# A minibinder for a cyclic nucleotide-binding domain-containing protein

The target is a cyclic nucleotide-binding domain-containing protein from Bacteroidota.

Target sequence: MLLIEKVLMLKSSEIFRNIPEQELVELAGILEEIYLEPDFRIFSKGDIGKCMYFIFKGRVRIHDGHTELALLEEYDIVGELSVLDAEKRSASATTVDEAILLKLDQEPFYEIMMNSTEVLRGILNTICRRLRIMDDKSVGFQIPASESQPTLR

Starting binder: NEFEGLTEGERRAEIYALQKAIFHTVRIYIRVVEGGDSPEARARLARLRAILSYLIRRVFEAMQ

A model of the two together, with the target as the first chain:
């Protein structure tokens, strides 16, 4: 794959689209291309998650045994939560058809976040949106403008 | 700020710890949501949102 194709995929994703292009180019440069056959088990429930995947081509089914939990399509992300906190995979992931995945390992991911507030902010904004904060007035995941609770520091 | 006086290594370790705490808290939040709606679940989610807000403020302060 061309580097520009990886960059365009990252820009289309909600989690990375607000990240400056320089950081996107660096991120794209560390992604590992993985070409998989149909019905390939990418990981199993209970495995320790140390990487995440972007689907560049093909589909991936998320399942627990024989039960399908989700069907992920092109430009979806697989396994992002497991890589973020290094916990066990909560489900299995298996290719449905021929797939091209882009793999991001935990260590380089944390290094990018540690060195870029814009990367971290982009990721947190996406996660906050996905969590569906129960109280619609919540602003708990936005960047604080100033101190509001000194006793919490 | 509170992070003045730390060595570069100490600052990086603190940032790493805060980032991990944030994402661990996110995982707990998701599991509580998946466990269903109840007054107890809603109370726990409110506490988790407060923890996340605190950790997010701390990590951006550390990164400044």
């Amino acid at each position: 794959m061309l580097l520009i194709e990886k960059v365009l995929m990252l820009k289309s994703s909600e989690i990375f689209r607000n990240i400056p292009e320089q950081e996107l180019v660096e991120l794209a440069g560390i992604l590992e291309e993985i070409y998989l056959e149909p019905d390939f088990r990418i990981f199993s429930k209970g495995d320790i998650g140390k990487c995440m995947y972007f689907i560049f081509k093909g589909r991936v089914r998320i399942h627990d045994g024989h039960t399908e939990l989700a069907l992920l399509e092109e430009y979806d992300i697989v396994g992002e939560l497991s890589v973020l906190d290094a916990e066990k995979r909560s489900a299995s992931a298996t290719t449905v058809d021929e797939a091209i995945l882009l793999k991001l390992d935990q260590e380089p991911f944390y290094e990018i976040m540690m060195n870029s507030t814009e990367v971290l902010r982009g990721i947190l904004n996406t996660i906050c949106r996905r969590l569906r904060i129960m109280d619609d007035k919540s602003v708990g995941f936005q960047i604080p403008a100033s101190e509001s609770q000194p006793t919490l520091r | 700020n509170e992070f003045e006086g730390l060595t570069e290594g100490e600052r990086r370790a603190e940032i790493y710890a805060l980032q991990k705490a944030i994402f661990h808290t996110v995982r707990i939040y998701i599991r509580v949501v998946e466990g269903g709606d109840s007054p107890e679940a809603r109370a726990r989610l409110a506490r988790l949102r407060a923890i996340l807000s605190y950790l997010i403020r701390r990590v951006f302060e550390a990164m400044q």

All structures and changes in binding described here are computed predictions, not laboratory measurements.

## The margins of the interface

The first design changes leucine 45 to threonine, serine 53 to histidine and glutamate 61 to tryptophan, and is likely a far poorer binder than its parent, the best design so far (here the starting one). Of the original residues, only Ser53 reaches the target, grazing Gly140 and Phe141. The variant cannot be placed reliably, so contacts do not explain the loss, and the parent stays.

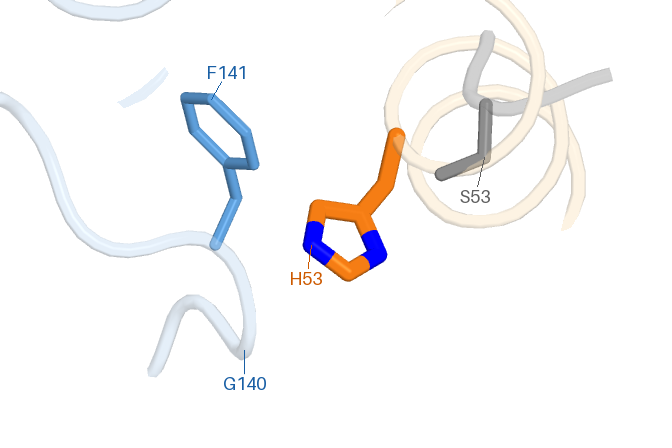
Serine 53 to histidine near target Gly140 and Phe141, with the old side chain gray, the new one orange and target residues blue. Throughout, dashed lines are the polar contacts of just the one model drawn; a bond that most other predictions lack is treated as absent in the text.

Judged against the parent, valine 33 to isoleucine with leucine 45 to lysine confers improved predicted binding. Neither original residue holds a steady contact. The larger Ile33 reaches target Met134 and Asp135, while Lys45 forms a salt bridge with that same aspartate. Added packing and complementary charge may both contribute, and both mutations are carried forward.

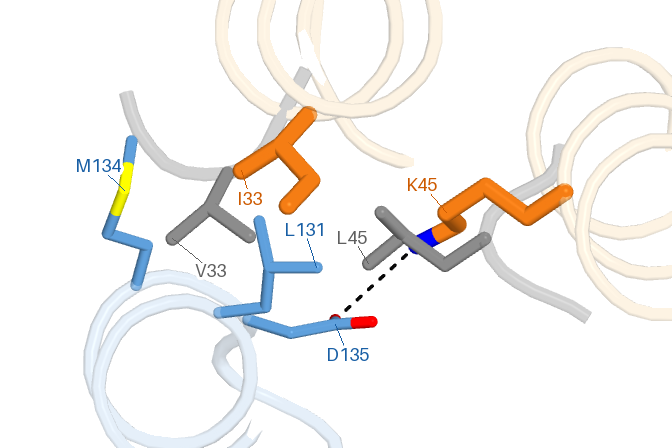
Valine 33 to isoleucine and leucine 45 to lysine, with target Leu131, Met134 and Asp135.

## The hydrophobic face and its acidic border

For the variant with phenylalanine 23 to isoleucine and arginine 42 to aspartate, binding probably deteriorates sharply. The binder's Phe23 lies among target Leu84, Asp85, Tyr110, Met113, Ile123, Leu124 and Ile127, whereas isoleucine reaches only Leu84 and Asp85. Asp42 removes a like-charge pairing with target Lys137, but the lost nonpolar packing appears to outweigh any relief. Neither mutation is kept.

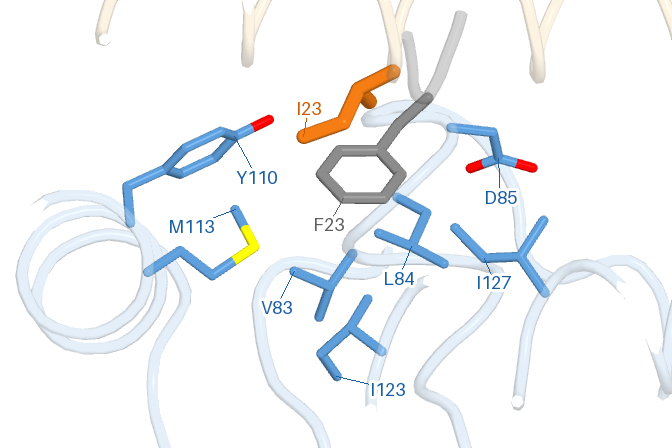
Phenylalanine 23 to isoleucine among target Leu84, Asp85, Tyr110, Met113, Ile123 and Ile127.

Arginine 12 to asparagine, arginine 42 to glutamine and methionine 63 to phenylalanine likely make a much poorer binder, and the parent stands. In the parent, Arg12 pairs with target Glu111, hydrogen-bonds to Asn115 and lies against Met114, while Met63 touches target Met114 and Thr117. Short, neutral asparagine cannot supply that salt bridge, but with no dependable model of the new complex the cause stays open.

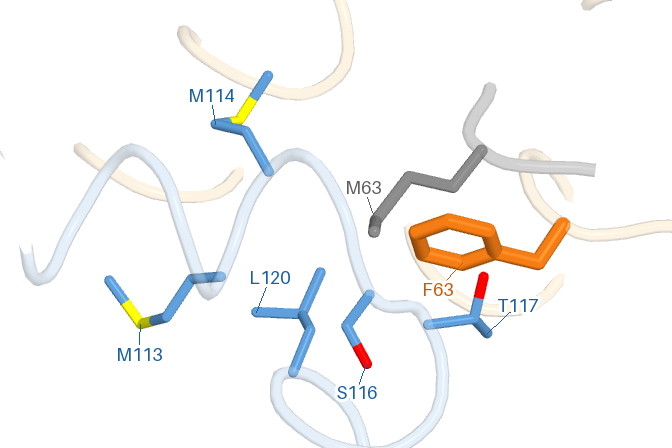
Methionine 63 to phenylalanine near target Met114, Thr117 and Leu120.

Relative to the parent, lysine 20 to glutamate with histidine 24 to lysine confers greatly diminished predicted binding and is dropped. Lys20 rests against target Tyr110, which glutamate only skims, and Lys24 loses the histidine's faint contact with target Asp85 and Glu87. The binder's Arg31 gains a salt bridge to Glu87, but Phe23 parts from target Ile123 and Leu124, and Val26 from target Leu131. This loosened packing may explain the result.

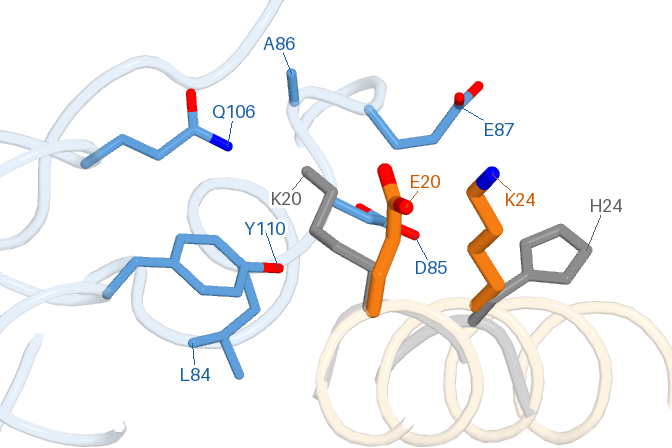
Lysine 20 to glutamate and histidine 24 to lysine, with target Asp85, Glu87 and Tyr110.

With valine 59 to leucine alone, binding probably deteriorates greatly, so the parent is retained. Either side chain touches target Leu120, but the neighbours rearrange. The binder's Ile56 loses target Leu124, Phe60 loses Leu120, and Met63 trades target Met114 for Leu120. In this parent, the extra bulk seems to unsettle the second helix's fit.

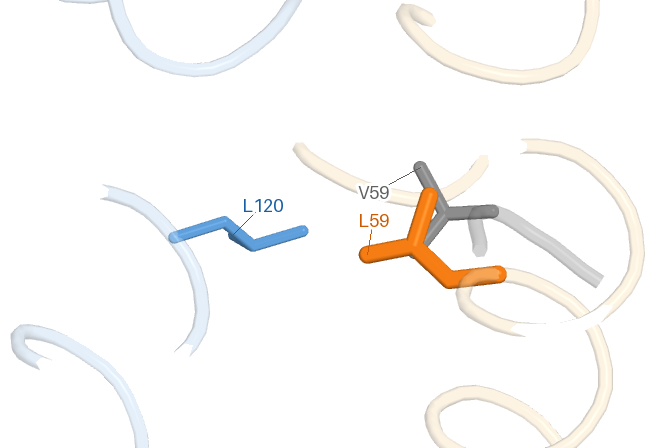
Valine 59 to leucine beside target Leu120.

Isoleucine 30 to arginine likely gives a far better binder than the parent. Isoleucine touches target Leu131 and Met134, whereas arginine lies along Leu81 and Leu131 and forms a salt bridge with Glu87. Its long aliphatic stem and charged tip plausibly suit a place where nonpolar surface meets acidic residues. The binder's Phe23, Ile56 and Phe60 also gain packing, though Val26 loses some. This design becomes the parent.

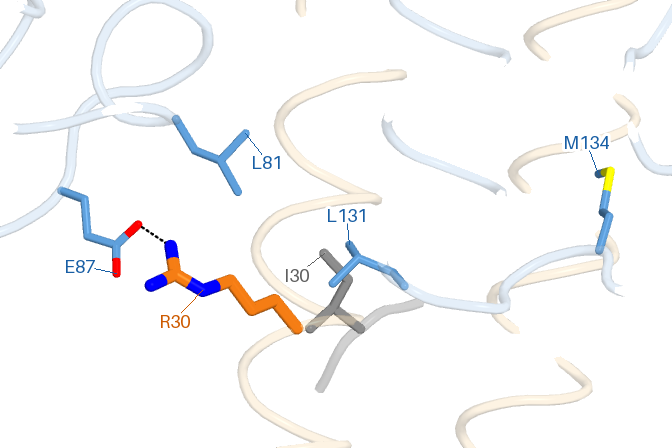
Isoleucine 30 to arginine, with target Leu81, Glu87, Leu131 and Met134.

## Along the target's helices

Compared with the parent, tyrosine 29 to valine, serine 53 to leucine and arginine 58 to asparagine confer much weaker predicted binding and are discarded. The parent's Tyr29 leans on target Ile133, Ser53 brushes target Phe141, and Arg58 has no steady partner. The variant's placement is too uncertain to show which mutation matters.

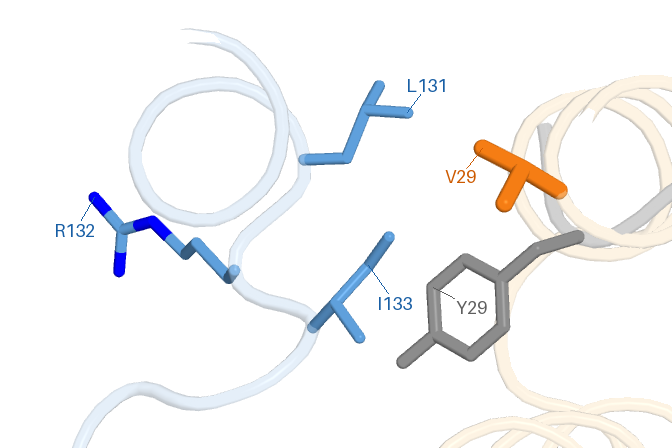
Tyrosine 29 to valine near target Leu131, Arg132 and Ile133, with the variant laid onto the parent's pose.

For the variant with glutamate 4 to aspartate and glutamine 19 to isoleucine, binding probably deteriorates, and the parent stays. Binder position 4, in a loop, makes no steady contact either way. Ile19 keeps the glutamine's packing against target Tyr110, Met113 and Met114 and adds Leu120, but forfeits a hydrogen bond to the Met113 backbone. The binder's Phe23 and Ile56 also lose contacts, and the exchange appears unfavorable in this setting.

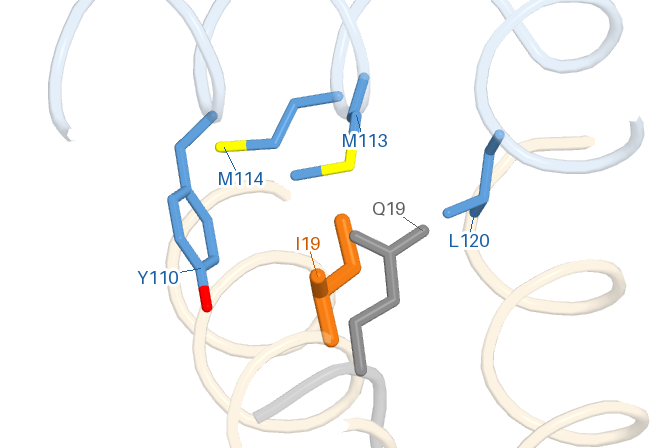
Glutamine 19 to isoleucine, with target Tyr110, Met113, Met114 and Leu120.

Glutamine 19 to leucine with arginine 57 to leucine likely yields a far poorer binder and is not kept. Leucine cannot make the glutamine's hydrogen bond to target Met113, and the binder's Arg57 has no lasting contact to lose. No trustworthy complex emerges to explain the size of the drop.

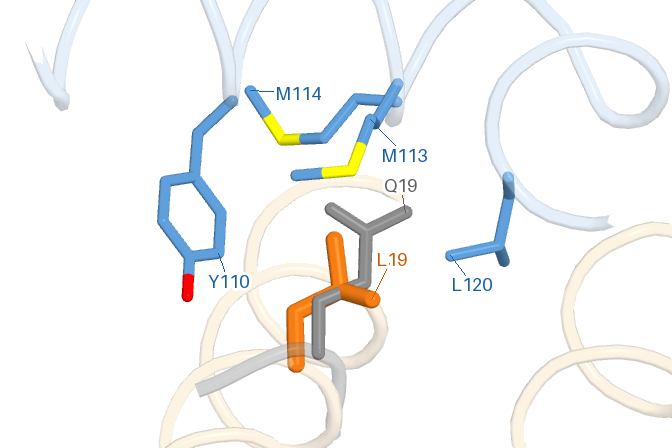
Glutamine 19 to leucine near target Tyr110, Met113, Met114 and Leu120, with the variant laid onto the parent's pose.

Judged against the parent, glutamate 2 to leucine, serine 53 to tryptophan and phenylalanine 60 to tyrosine greatly diminish predicted binding. Phe60 nestles among target Thr117, Leu120, Arg121, Leu124 and Ile143; in the variant the binder shifts and Tyr60 has no steady partner. Trp53 merely grazes target Glu147, and position 2 remains out of contact. A hydroxyl may be unwelcome in this largely nonpolar site, though the bulky tryptophan could also drive the shift. The parent is retained.

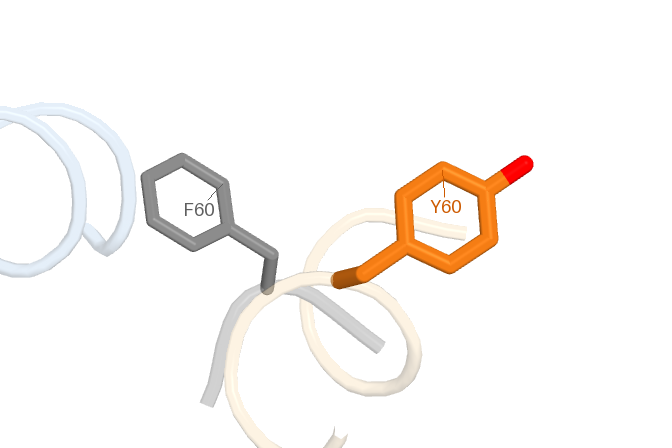
Phenylalanine 60 to tyrosine, with the parent laid onto the new pose and no target residue near enough to draw.

With glutamine 19 to isoleucine, arginine 58 to lysine and valine 59 to leucine, binding probably improves. Ile19 again gives up the backbone hydrogen bond and reaches target Leu120, which Leu59 touches as valine did. Position 58 has no steady contact. The binder's Arg12 and Val26 gain packing and Arg27 hydrogen-bonds to the target's Asp85 backbone, while Phe23 loses some contacts.

Ile19 and Leu59 each appear in a poorer design above, so they may fit around Leu120 better together than apart, although a role for Lys58 cannot be excluded. All three mutations pass into the new parent.

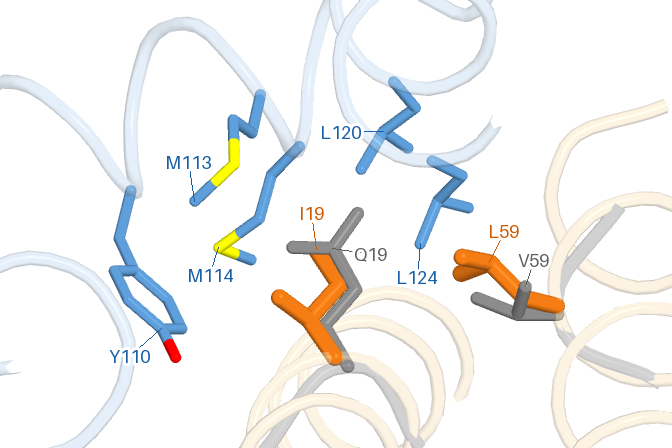
Glutamine 19 to isoleucine and valine 59 to leucine near target Tyr110, Met113, Met114, Leu120 and Leu124, with the earlier binder laid onto the new pose.

## The nonpolar core and its flanking salt bridges

Isoleucine 15 to valine with valine 26 to tryptophan likely makes a much poorer binder and is set aside. Position 15 still touches target Met114, and Trp26 adds target Leu81 and Leu84 to the valine's partners, Ile127 and Leu131. However, the binder's Tyr29 and Lys45 lose target Asp135, salt bridge included. The large ring may wedge that end of the interface open.

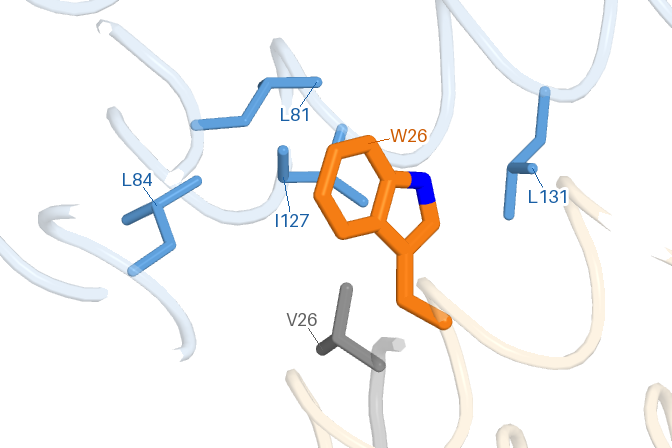
Valine 26 to tryptophan among target Leu81, Leu84, Ile127 and Leu131.

Against the parent, isoleucine 19 to methionine, leucine 59 to isoleucine and phenylalanine 60 to leucine confer diminished predicted binding. Ile59 keeps target Leu120, but Met19 loses it. Leu60 touches target Arg121 and Pro144, giving up the ring's contacts with Thr117, Leu120 and Leu124. Thinner packing around Leu120 and lost hydrogen bonds to target Asp85 are plausible causes. The parent stands.

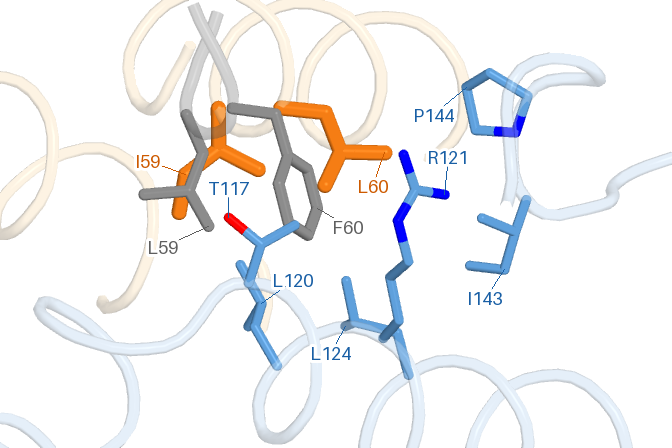
Phenylalanine 60 to leucine and leucine 59 to isoleucine, with target Thr117, Leu120, Arg121, Leu124 and Pro144.

For the variant with arginine 12 to valine, phenylalanine 23 to serine and phenylalanine 60 to leucine, binding probably deteriorates severely. Val12 lacks the arginine's polar links to target Glu111 and Asn115. Ser23 hydrogen-bonds to target Asp85 instead of filling the hydrophobic site, and Leu60 retains only target Leu120 and Arg121. The binder shifts, perhaps because several anchors shrink at once, and none of the mutations is kept.

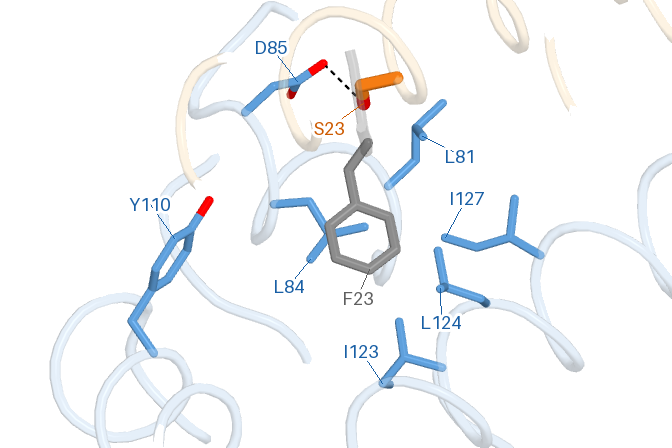
Phenylalanine 23 to serine, with target Leu84, Asp85, Tyr110, Ile123, Leu124 and Ile127.

Isoleucine 15 to tyrosine alone likely gives a far poorer binder and is dropped. Both side chains meet target Met114, but the ring seems to displace its neighbours. The binder's Ile19 loses target Met113 and Met114, and Arg12 loses its hydrogen bond to target Asn115. A new hydrogen bond from Tyr16 to target Glu111 apparently cannot compensate.

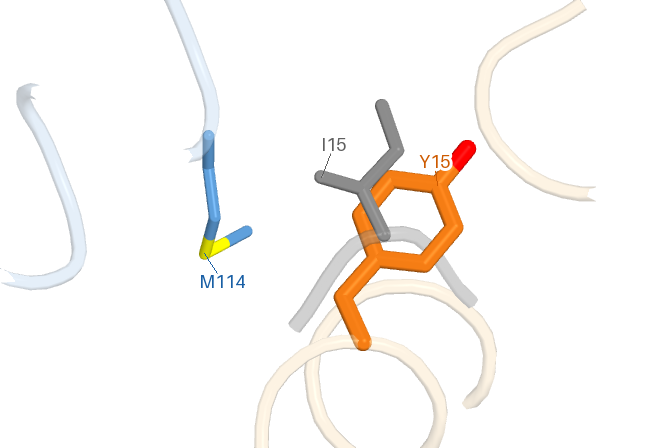
Isoleucine 15 to tyrosine beside target Met114.

Relative to the parent, isoleucine 22 to phenylalanine, arginine 27 to leucine and leucine 52 to tryptophan confer greatly diminished predicted binding. Phe22 and Trp52 firm up glancing contacts with target Leu124 and Leu131, respectively. Leu27, however, lies against target Asp85 and Glu87 without the arginine's salt bridges or backbone hydrogen bond. The binder's Arg31 and Arg49 also lose salt bridges, though Arg30 regains one. Poorer charge pairing may outweigh the added packing, and the parent stays.

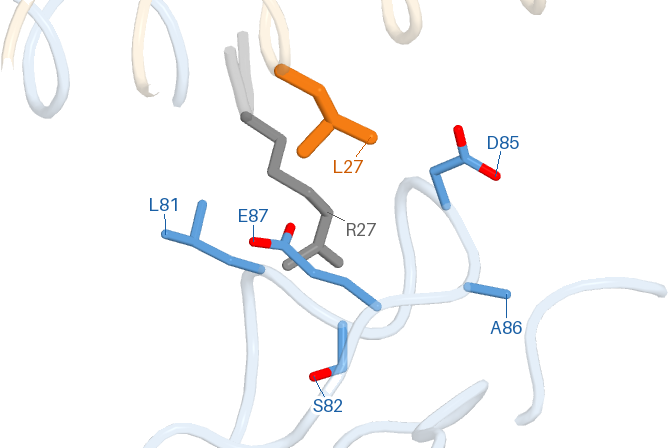
Arginine 27 to leucine, with target Leu81, Asp85 and Glu87.

## What the target wants from a binder

The best design overall carries glutamine 19 to isoleucine, isoleucine 30 to arginine, valine 33 to isoleucine, leucine 45 to lysine, arginine 58 to lysine and valine 59 to leucine. It is predicted to bind far better than the starting binder, and its interface is modelled with confidence.

Final binder: NEFEGLTEGERRAEIYALIKAIFHTVRIYRRVIEGGDSPEARARKARLRAILSYLIRKLFEAMQ

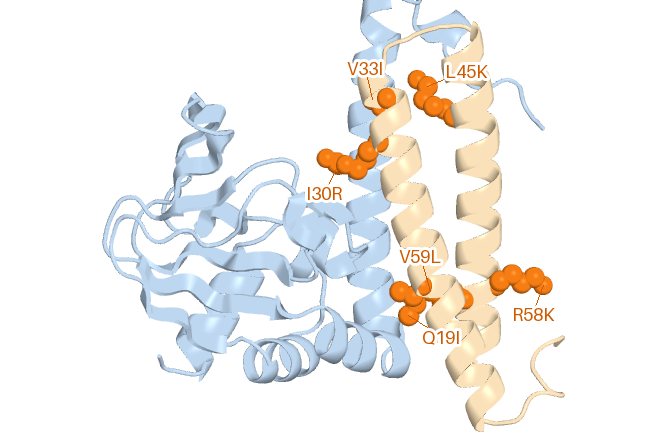
The final complex, with the target pale blue, the binder pale orange and side chains that differ from the start as orange spheres.

The predictions favor a nonpolar core anchored by the binder's Phe23, against target Leu84, Met113, Ile123 and Leu124, and its Phe60, against target Thr117, Leu120, Arg121 and Leu124. Every design replacing either ring fares worse, although each carries other mutations too. Around them, moderate aliphatic side chains are favored: Ile15, Val26, and Ile19 with Leu59, a pair that succeeds here only when introduced together, alongside Lys58.

At the acidic borders, the predictions favor long, positive binder side chains: Arg12 for target Glu111, Arg27 for Asp85 and Glu87, and Lys45, accompanied by Ile33, for Asp135. Arg30 provides the clearest gain from a single mutation, although in the final model it lies against target Leu81 and Met134 while the binder's Arg27 and Arg31 pair with Glu87.

The predictions argue against shrinking the phenylalanine anchors, removing the charges at binder positions 12 and 27, or placing large rings at 15 and 26. Added packing at one position is expected to help little when it costs the neighbours their contacts.